Q: What is the target, and how does the starting design sit on it?

The target is an HTH cro/C1-type domain-containing protein from Alphaproteobacteria: MSELLSEVEGRRLQVGLSQRAVARAIGISQPHYSKVVGGLANLPKELEERLVVWLQAQDRGSVERYVAVGVEAARIRELAASIEKQLRELNRLLGVASTPRRRRVPSATRSRQRPAV

The starting design is a 72-residue minibinder: PSEEERRQALIRRLFRRAYNQFRELLFLAFGFDDEDIQELLRRFAEESEESDPRAITIRAMRTAAEIARQIV

The predicted pose of the binder on its target:
Amino acid sequence: MSELLSEVEGRRLQVGLSQRAVARAIGISQPHYSKVVGGLANLPKELEERLVVWLQAQDRGSVERYVAVGVEAARIRELAASIEKQLRELNRLLGVASTPRRRRVPSATRSRQRPAV
Amino acid sequence: PSEEERRQALIRRLFRRAYNQFRELLFLAFGFDDEDIQELLRRFAEESEESDPRAITIRAMRTAAEIARQIV
């Protein structure tokens, strides 16, 4: 078990959270998380990074702080969606940093762009 | 300005905007201040083979958005 997984499991038990709670936070099933902890499955790098965020949230030592649920949930969802959108655009631009990318071949657009009702 | 210069300027603008949103997201979701965010970025750098600070930060921003959506 990696040092990160050991830290995560120690902190999970310290704060009294189920394996299901951690699995949900990183976007996998509880049985999958259990296998990862038991050394029976690998944890992909992306999910490992989600555990780093989760672990640091617990290190604040404040359960009520990372539970901005209900009060700020809509704003948090808006920010997450906006960040993902900005990062998609950033990845597109950085993907052409060494070689400029031409636009996709335009579809035939001899009619109006938007249908009218 | 050249096409490359315009692309780089747009990259910087988008990165700054995403970073500011990431700061607000982490504050609302987890109570992180800027010192907490720098520690998070240090952890990402330690766990990464990537040495480019911008690439590391982009991965942290994506990860934060993903986990915040999972827990709200």

A: The structures and binding outcomes here all come from computation, not measurement. The binder has three helices. Helix 1 lies along the target helix running from E72 to L94, helix 2 meets the target's K45 to R60 stretch, and helix 3 reaches both. Each change is made to the binder, on the best design so far, called the template.

Q: R62 in helix 3 only grazes target E46 and L87. What is the expected binding outcome of R62->D?

A: Probably unchanged binding, so the template stays. D62 is just as peripheral, brushing target E84, L87 and T99, which may be why reversing the charge matters little.

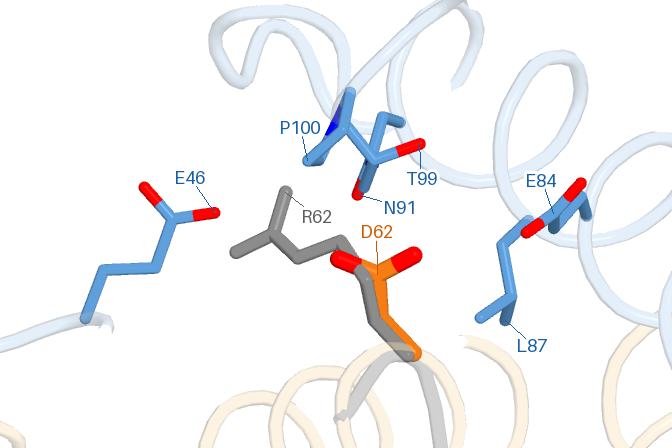
R62->D near target E46, E84 and L87, with the old side chain gray, the new one orange and target residues blue. Only one of the repeated predictions is pictured each time, with dashes for its possible hydrogen bonds; the discussion ignores those that don't recur across predictions.

Q: L14 in helix 1 touches target E89 and L90. In helix 3, E66 forms a salt bridge with target R50, and I67 meets target A25, R50, V53 and W54. What's the verdict on L14->I, E66->A and I67->V together?

A: Favourable: predicted binding improves, and this becomes the template. I14 touches target Q86 and L90, A66 gives up the salt bridge, and V67 keeps R50 and V53. Binder L25 also reaches target A80. Smaller side chains may let helix 3 settle better, but no single change can take the credit.

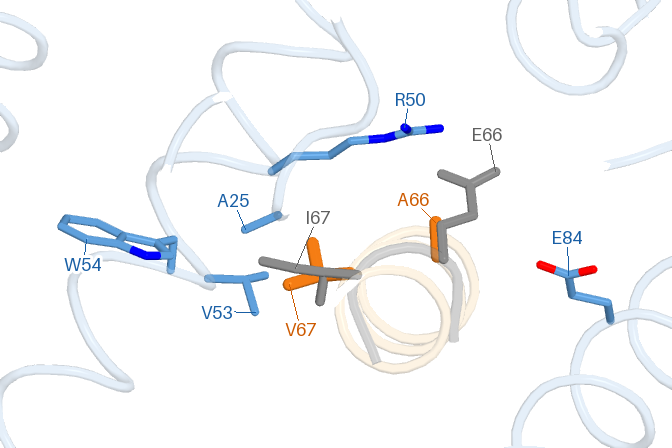
I67->V and E66->A with target A25, R50, V53 and W54.

Q: Q21 in helix 1 lies against target L79 and I83 and hydrogen-bonds to S82 and Q86. Estimate whether Q21->E improves, impairs, or maintains binding.

A: It likely maintains predicted binding, and is not kept. E21 holds those contacts apart from the bond to target Q86. Glutamate has a similar shape and also accepts hydrogen bonds, which probably suffices.

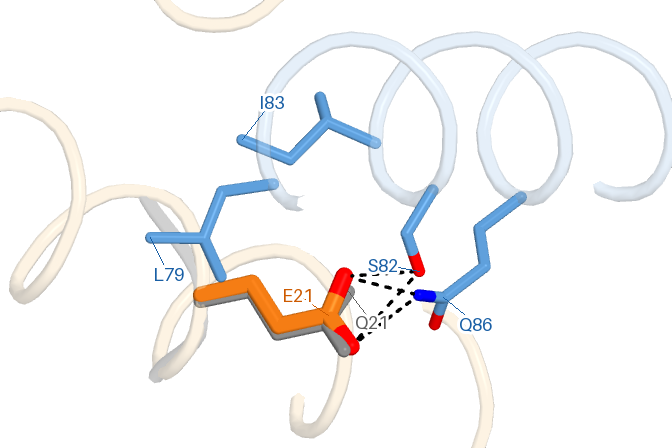
Q21->E with target L79, S82, I83 and Q86.

Q: A65 in helix 3 rests on target A80, I83 and E84. What is the expected outcome of A65->V?

A: Probably unchanged binding, leaving the template as it is. V65 meets the same residues, so there seems to be room for valine but little to gain.

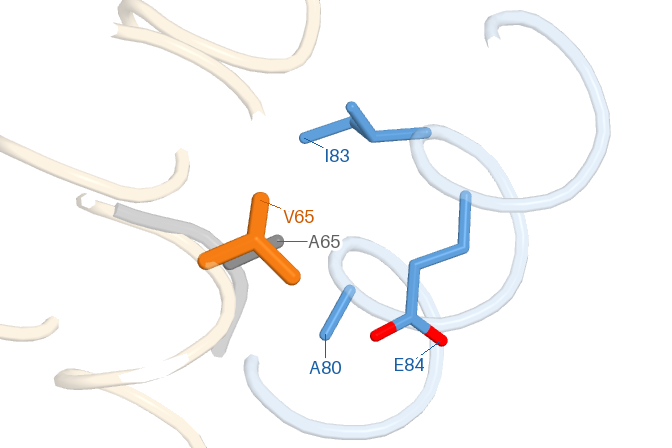
A65->V with target A80, I83 and E84.

Q: I11 in helix 1 contacts target L90, L93 and L94, Q21 bonds to target S82 and Q86, and R62 skims target L87 and N91. What's the verdict on I11->V, Q21->E and R62->A together?

A: Neutral. Predicted binding is about the same, and none is carried forward. V11 still reaches the target's leucines, E21 here keeps its bonds to both S82 and Q86, and A62 stays marginal. Each position seems to go on doing its job.

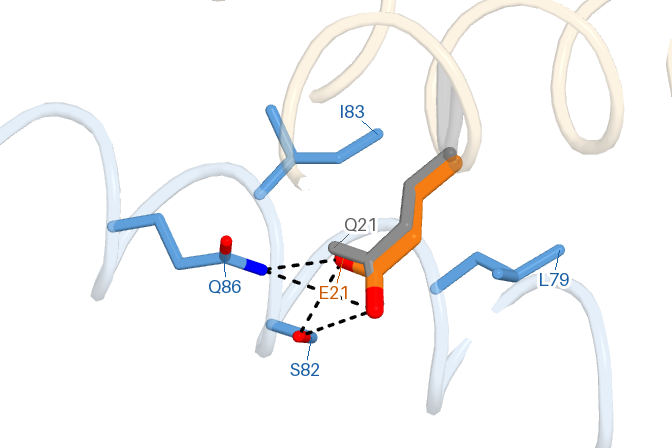
Q21->E, from the combined design, with target L79, S82, I83 and Q86.

Q: L25 in helix 1 sits among target I76, L79, A80 and I83. Estimate whether L25->K improves, impairs, or maintains binding.

A: It likely impairs predicted binding severely, and is dropped. No reliable bound arrangement emerges. The site is nonpolar, so burying a charge there is probably costly.

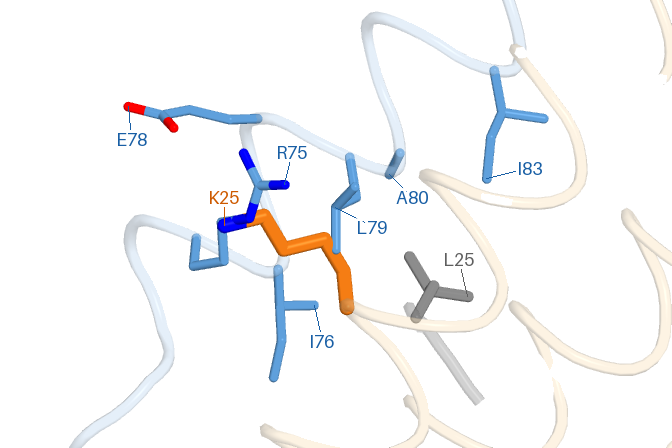
L25->K laid onto the template's pose, with target I76, L79, A80 and I83.

Q: V72, at the binder's C-terminus, touches target A73, I76 and R77. What is the expected outcome of V72->T?

A: Probably unchanged binding, so valine stays. Threonine has nearly the same shape and keeps the same partners, and a chain end may leave its hydroxyl access to water.

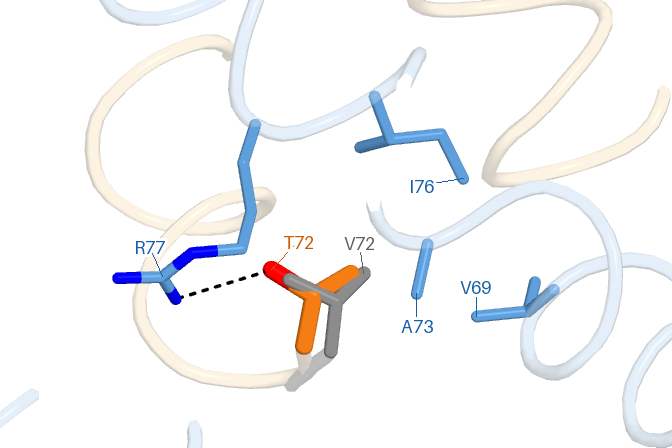
V72->T with target A73, I76 and R77.

Q: A68 in helix 3 makes only glancing contact with target I76. What's the verdict on A68->L?

A: Unfavourable, with weaker predicted binding, so it is not kept. L68 does press against target I76, and binder V72 gains a backbone hydrogen bond to target R77, but binder F30 loses target V53. The added bulk may disturb the fit nearby.

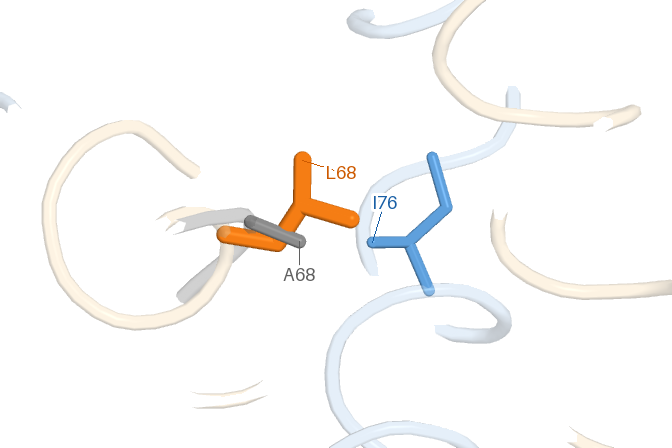
A68->L with target I76.

Q: A29, near the end of helix 1, lightly brushes target R65, V69 and I76. Estimate whether A29->Q improves, impairs, or maintains binding.

A: It likely impairs predicted binding, and alanine stays. Q29 only skirts target V67 and I76, though binder R43 gains a salt bridge to target D59. A longer polar side chain may suit these nonpolar neighbours poorly, but the contacts give no clear explanation.

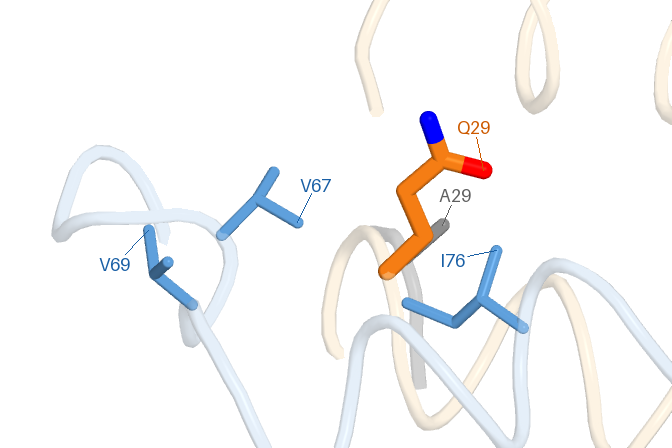
A29->Q with target V67, V69 and I76.

Q: Q70 in helix 3 touches target A25 and G27 and has a backbone hydrogen bond to R24. What is the expected outcome of Q70->A?

A: Probably improved binding, and this design becomes the template. A70 keeps the bond to target R24 and the contact with A25, but not G27. The glutamine side chain seems dispensable, and alanine may steady the helix, though no new contact accounts for the gain.

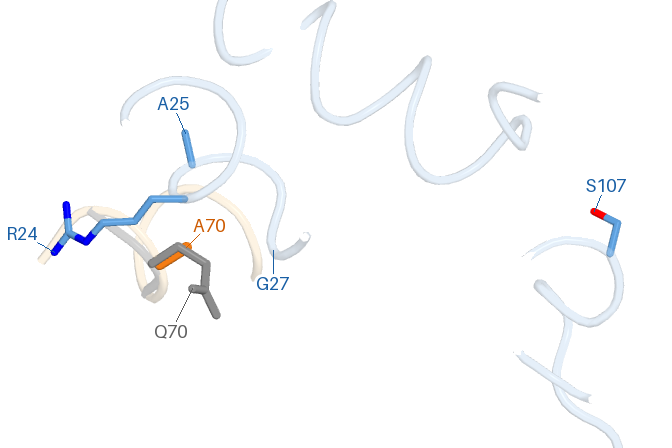
Q70->A with target R24, A25 and G27.

Q: F22 in helix 1 has just a slight contact with target I83. What's the verdict on F22->D?

A: Strongly unfavourable, with much weaker predicted binding, so it is discarded. The complex cannot be modelled with confidence. So slight a contact hardly explains that. The ring may instead support the binder's own core, where a charged aspartate would fit badly.

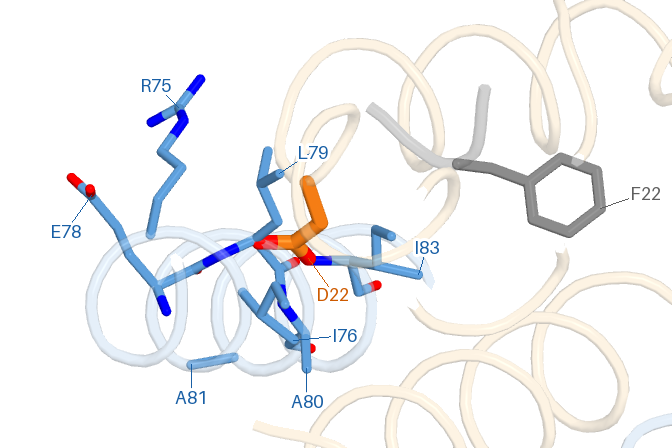
F22->D laid onto the template's pose, with target L79, A80 and I83.

Q: R7, early in helix 1, leans on target L93. Estimate whether R7->K improves, impairs, or maintains binding.

A: It likely maintains predicted binding, and the template stands. K7 keeps that contact and hydrogen-bonds to the backbone of target L93. Either long, positive side chain appears to serve at this edge.

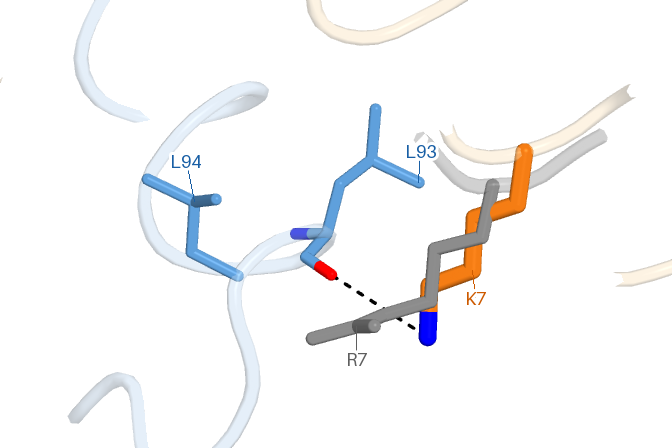
R7->K with target L93 and L94.

Q: In the current template, L25 contacts target I76, L79 and I83. What is the expected outcome of L25->W?

A: Probably greatly diminished binding, so leucine stays. Yet W25 keeps those partners, adds target A80 and hydrogen-bonds to the backbone of I76, so lost contacts are not the explanation. Taken with the lysine result, this suggests the site needs a side chain that is both nonpolar and moderate in size.

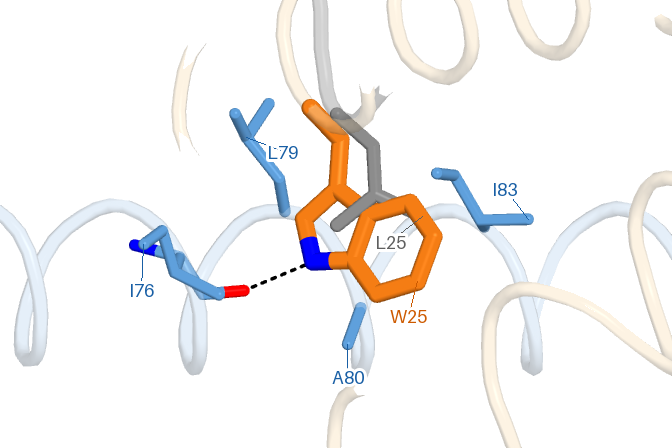
L25->W with target I76, L79, A80 and I83.

Q: F44 in helix 2 covers target E49, V52 and V53. What's the verdict on F44->A?

A: Unfavourable, with weaker predicted binding, and it is dropped. A44 makes no lasting contact with the target. Binder L40 also loses target V53 and Q56, and binder R43 loses target V52. The ring probably anchors this part of helix 2.

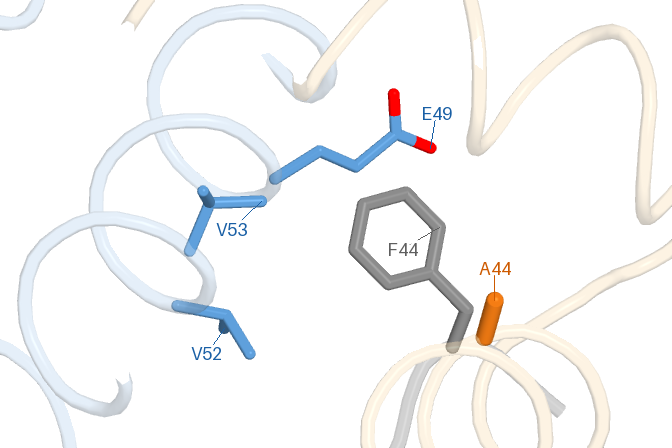
F44->A with target E49, V52 and V53.

Q: L40, also in helix 2, lies against target V53 and Q56. Estimate whether L40->F improves, impairs, or maintains binding.

A: It likely impairs predicted binding, and is not carried forward. F40 keeps both partners and has a backbone hydrogen bond to target Q56. However, binder A29, R43 and F44 lose target I76, V52 and V53, respectively. The larger ring may crowd its neighbours off the surface.

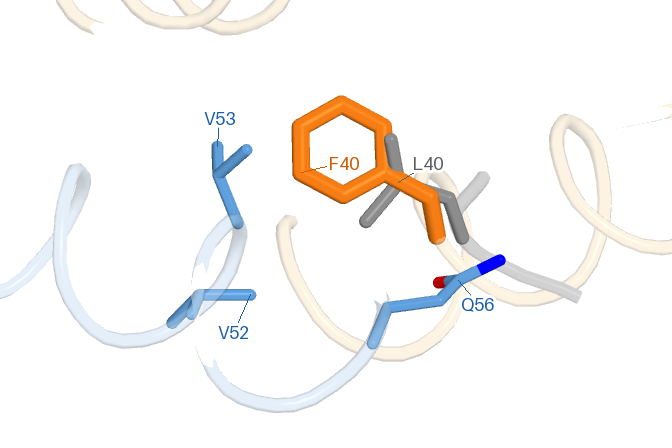
L40->F with target V52, V53 and Q56.

Q: T63 in helix 3 meets target E49 and R50. What is the expected outcome of T63->A?

A: Probably improved binding, making this the template. A63 keeps both partners. Binder A66 now rests on target R50, binder L25 regains target A80, and binder R43 forms a salt bridge with target E7. Alanine is smaller and favours helices more than threonine does, which may help the binder sit snugly.

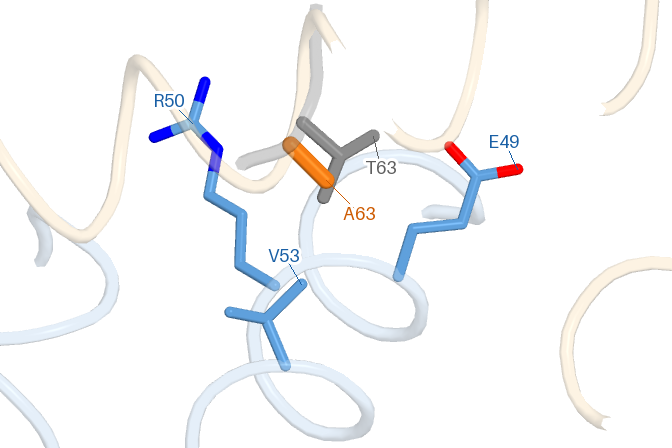
T63->A with target E49, R50 and V53.

Q: A18 in helix 1 touches target Q86, E47 in helix 2 has a backbone hydrogen bond to target K45, and A64 in helix 3 grazes target V53. What's the verdict on A18->E, E47->Q and A64->L together?

A: Strongly unfavourable, with much weaker predicted binding, so none is kept. The prediction gives no trustworthy placement for the binder. Enlarging either alanine could crowd the interface or the binder's core, but the effects of the changes cannot be separated.

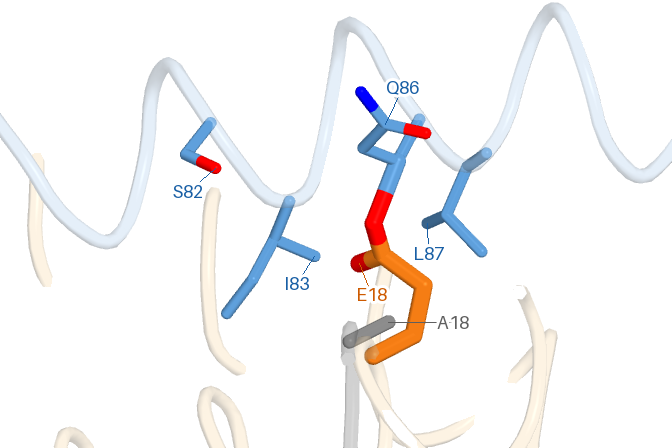
A18->E with target S82, I83, Q86 and L87.

Q: F30, at the end of helix 1, lies on target V53 and A57. Estimate whether F30->E improves, impairs, or maintains binding.

A: It likely impairs predicted binding severely, and phenylalanine stays. E30 keeps target A57 and forms a salt bridge with R65, but loses V53. The new charge pair apparently cannot make up for a ring covering nonpolar surface.

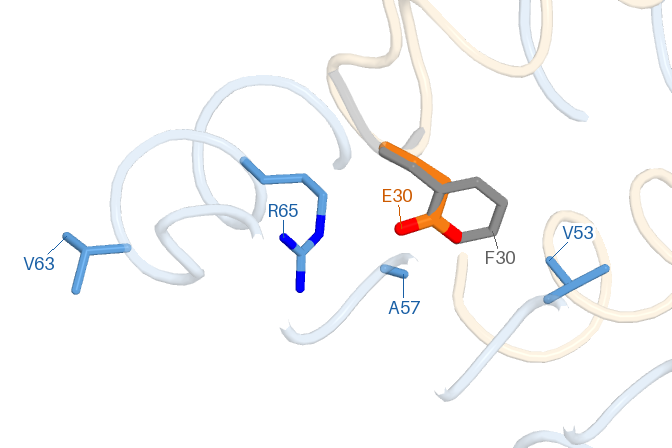
F30->E with target V53, A57 and R65.

Q: Which design is best overall?

A: The template carrying L14->I, T63->A, E66->A, I67->V and Q70->A. It is predicted to bind far better than the starting design, with a confidently modelled interface.

Its sequence is: PSEEERRQALIRRIFRRAYNQFRELLFLAFGFDDEDIQELLRRFAEESEESDPRAITIRAMRAAAAVARAIV

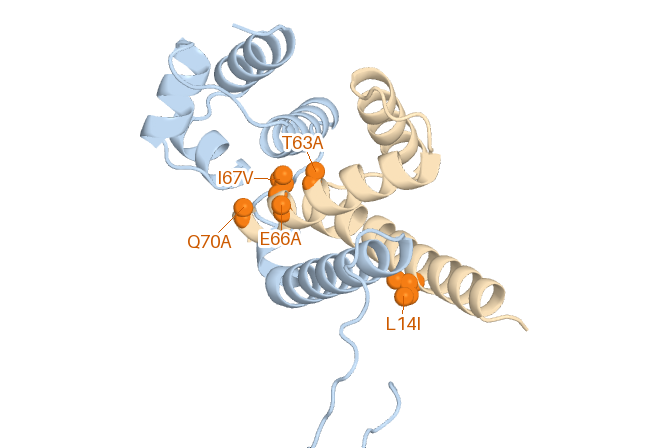
The whole final complex, with the target pale blue, the binder pale orange and side chains that differ from the start as orange spheres.

Q: What does this target want from a binder?

A: The predictions favour nonpolar side chains of the right size on two surfaces. Along the target helix from I76 to L94, binder L25 fits best of the residues tried, with I11, I14 and L28 extending the contact. Around target V52, V53 and A57, they favour the binder's F30 and F44 rings, with leucine at 40.

They also favour small residues where helix 3 faces target A25, E49 and R50: alanine at binder 63 and 70, and alanine at 66 with valine at 67, though that pair is only assessed alongside L14->I. Binder positions 7, 21, 62, 65 and 72 tolerate the changes tried.

They disfavour charge at binder 22, 25 and 30, extra bulk at 25, 29, 40 and 68, and removing the ring at 44. An added hydrogen bond or salt bridge is not enough to raise predicted binding if the nonpolar fit suffers.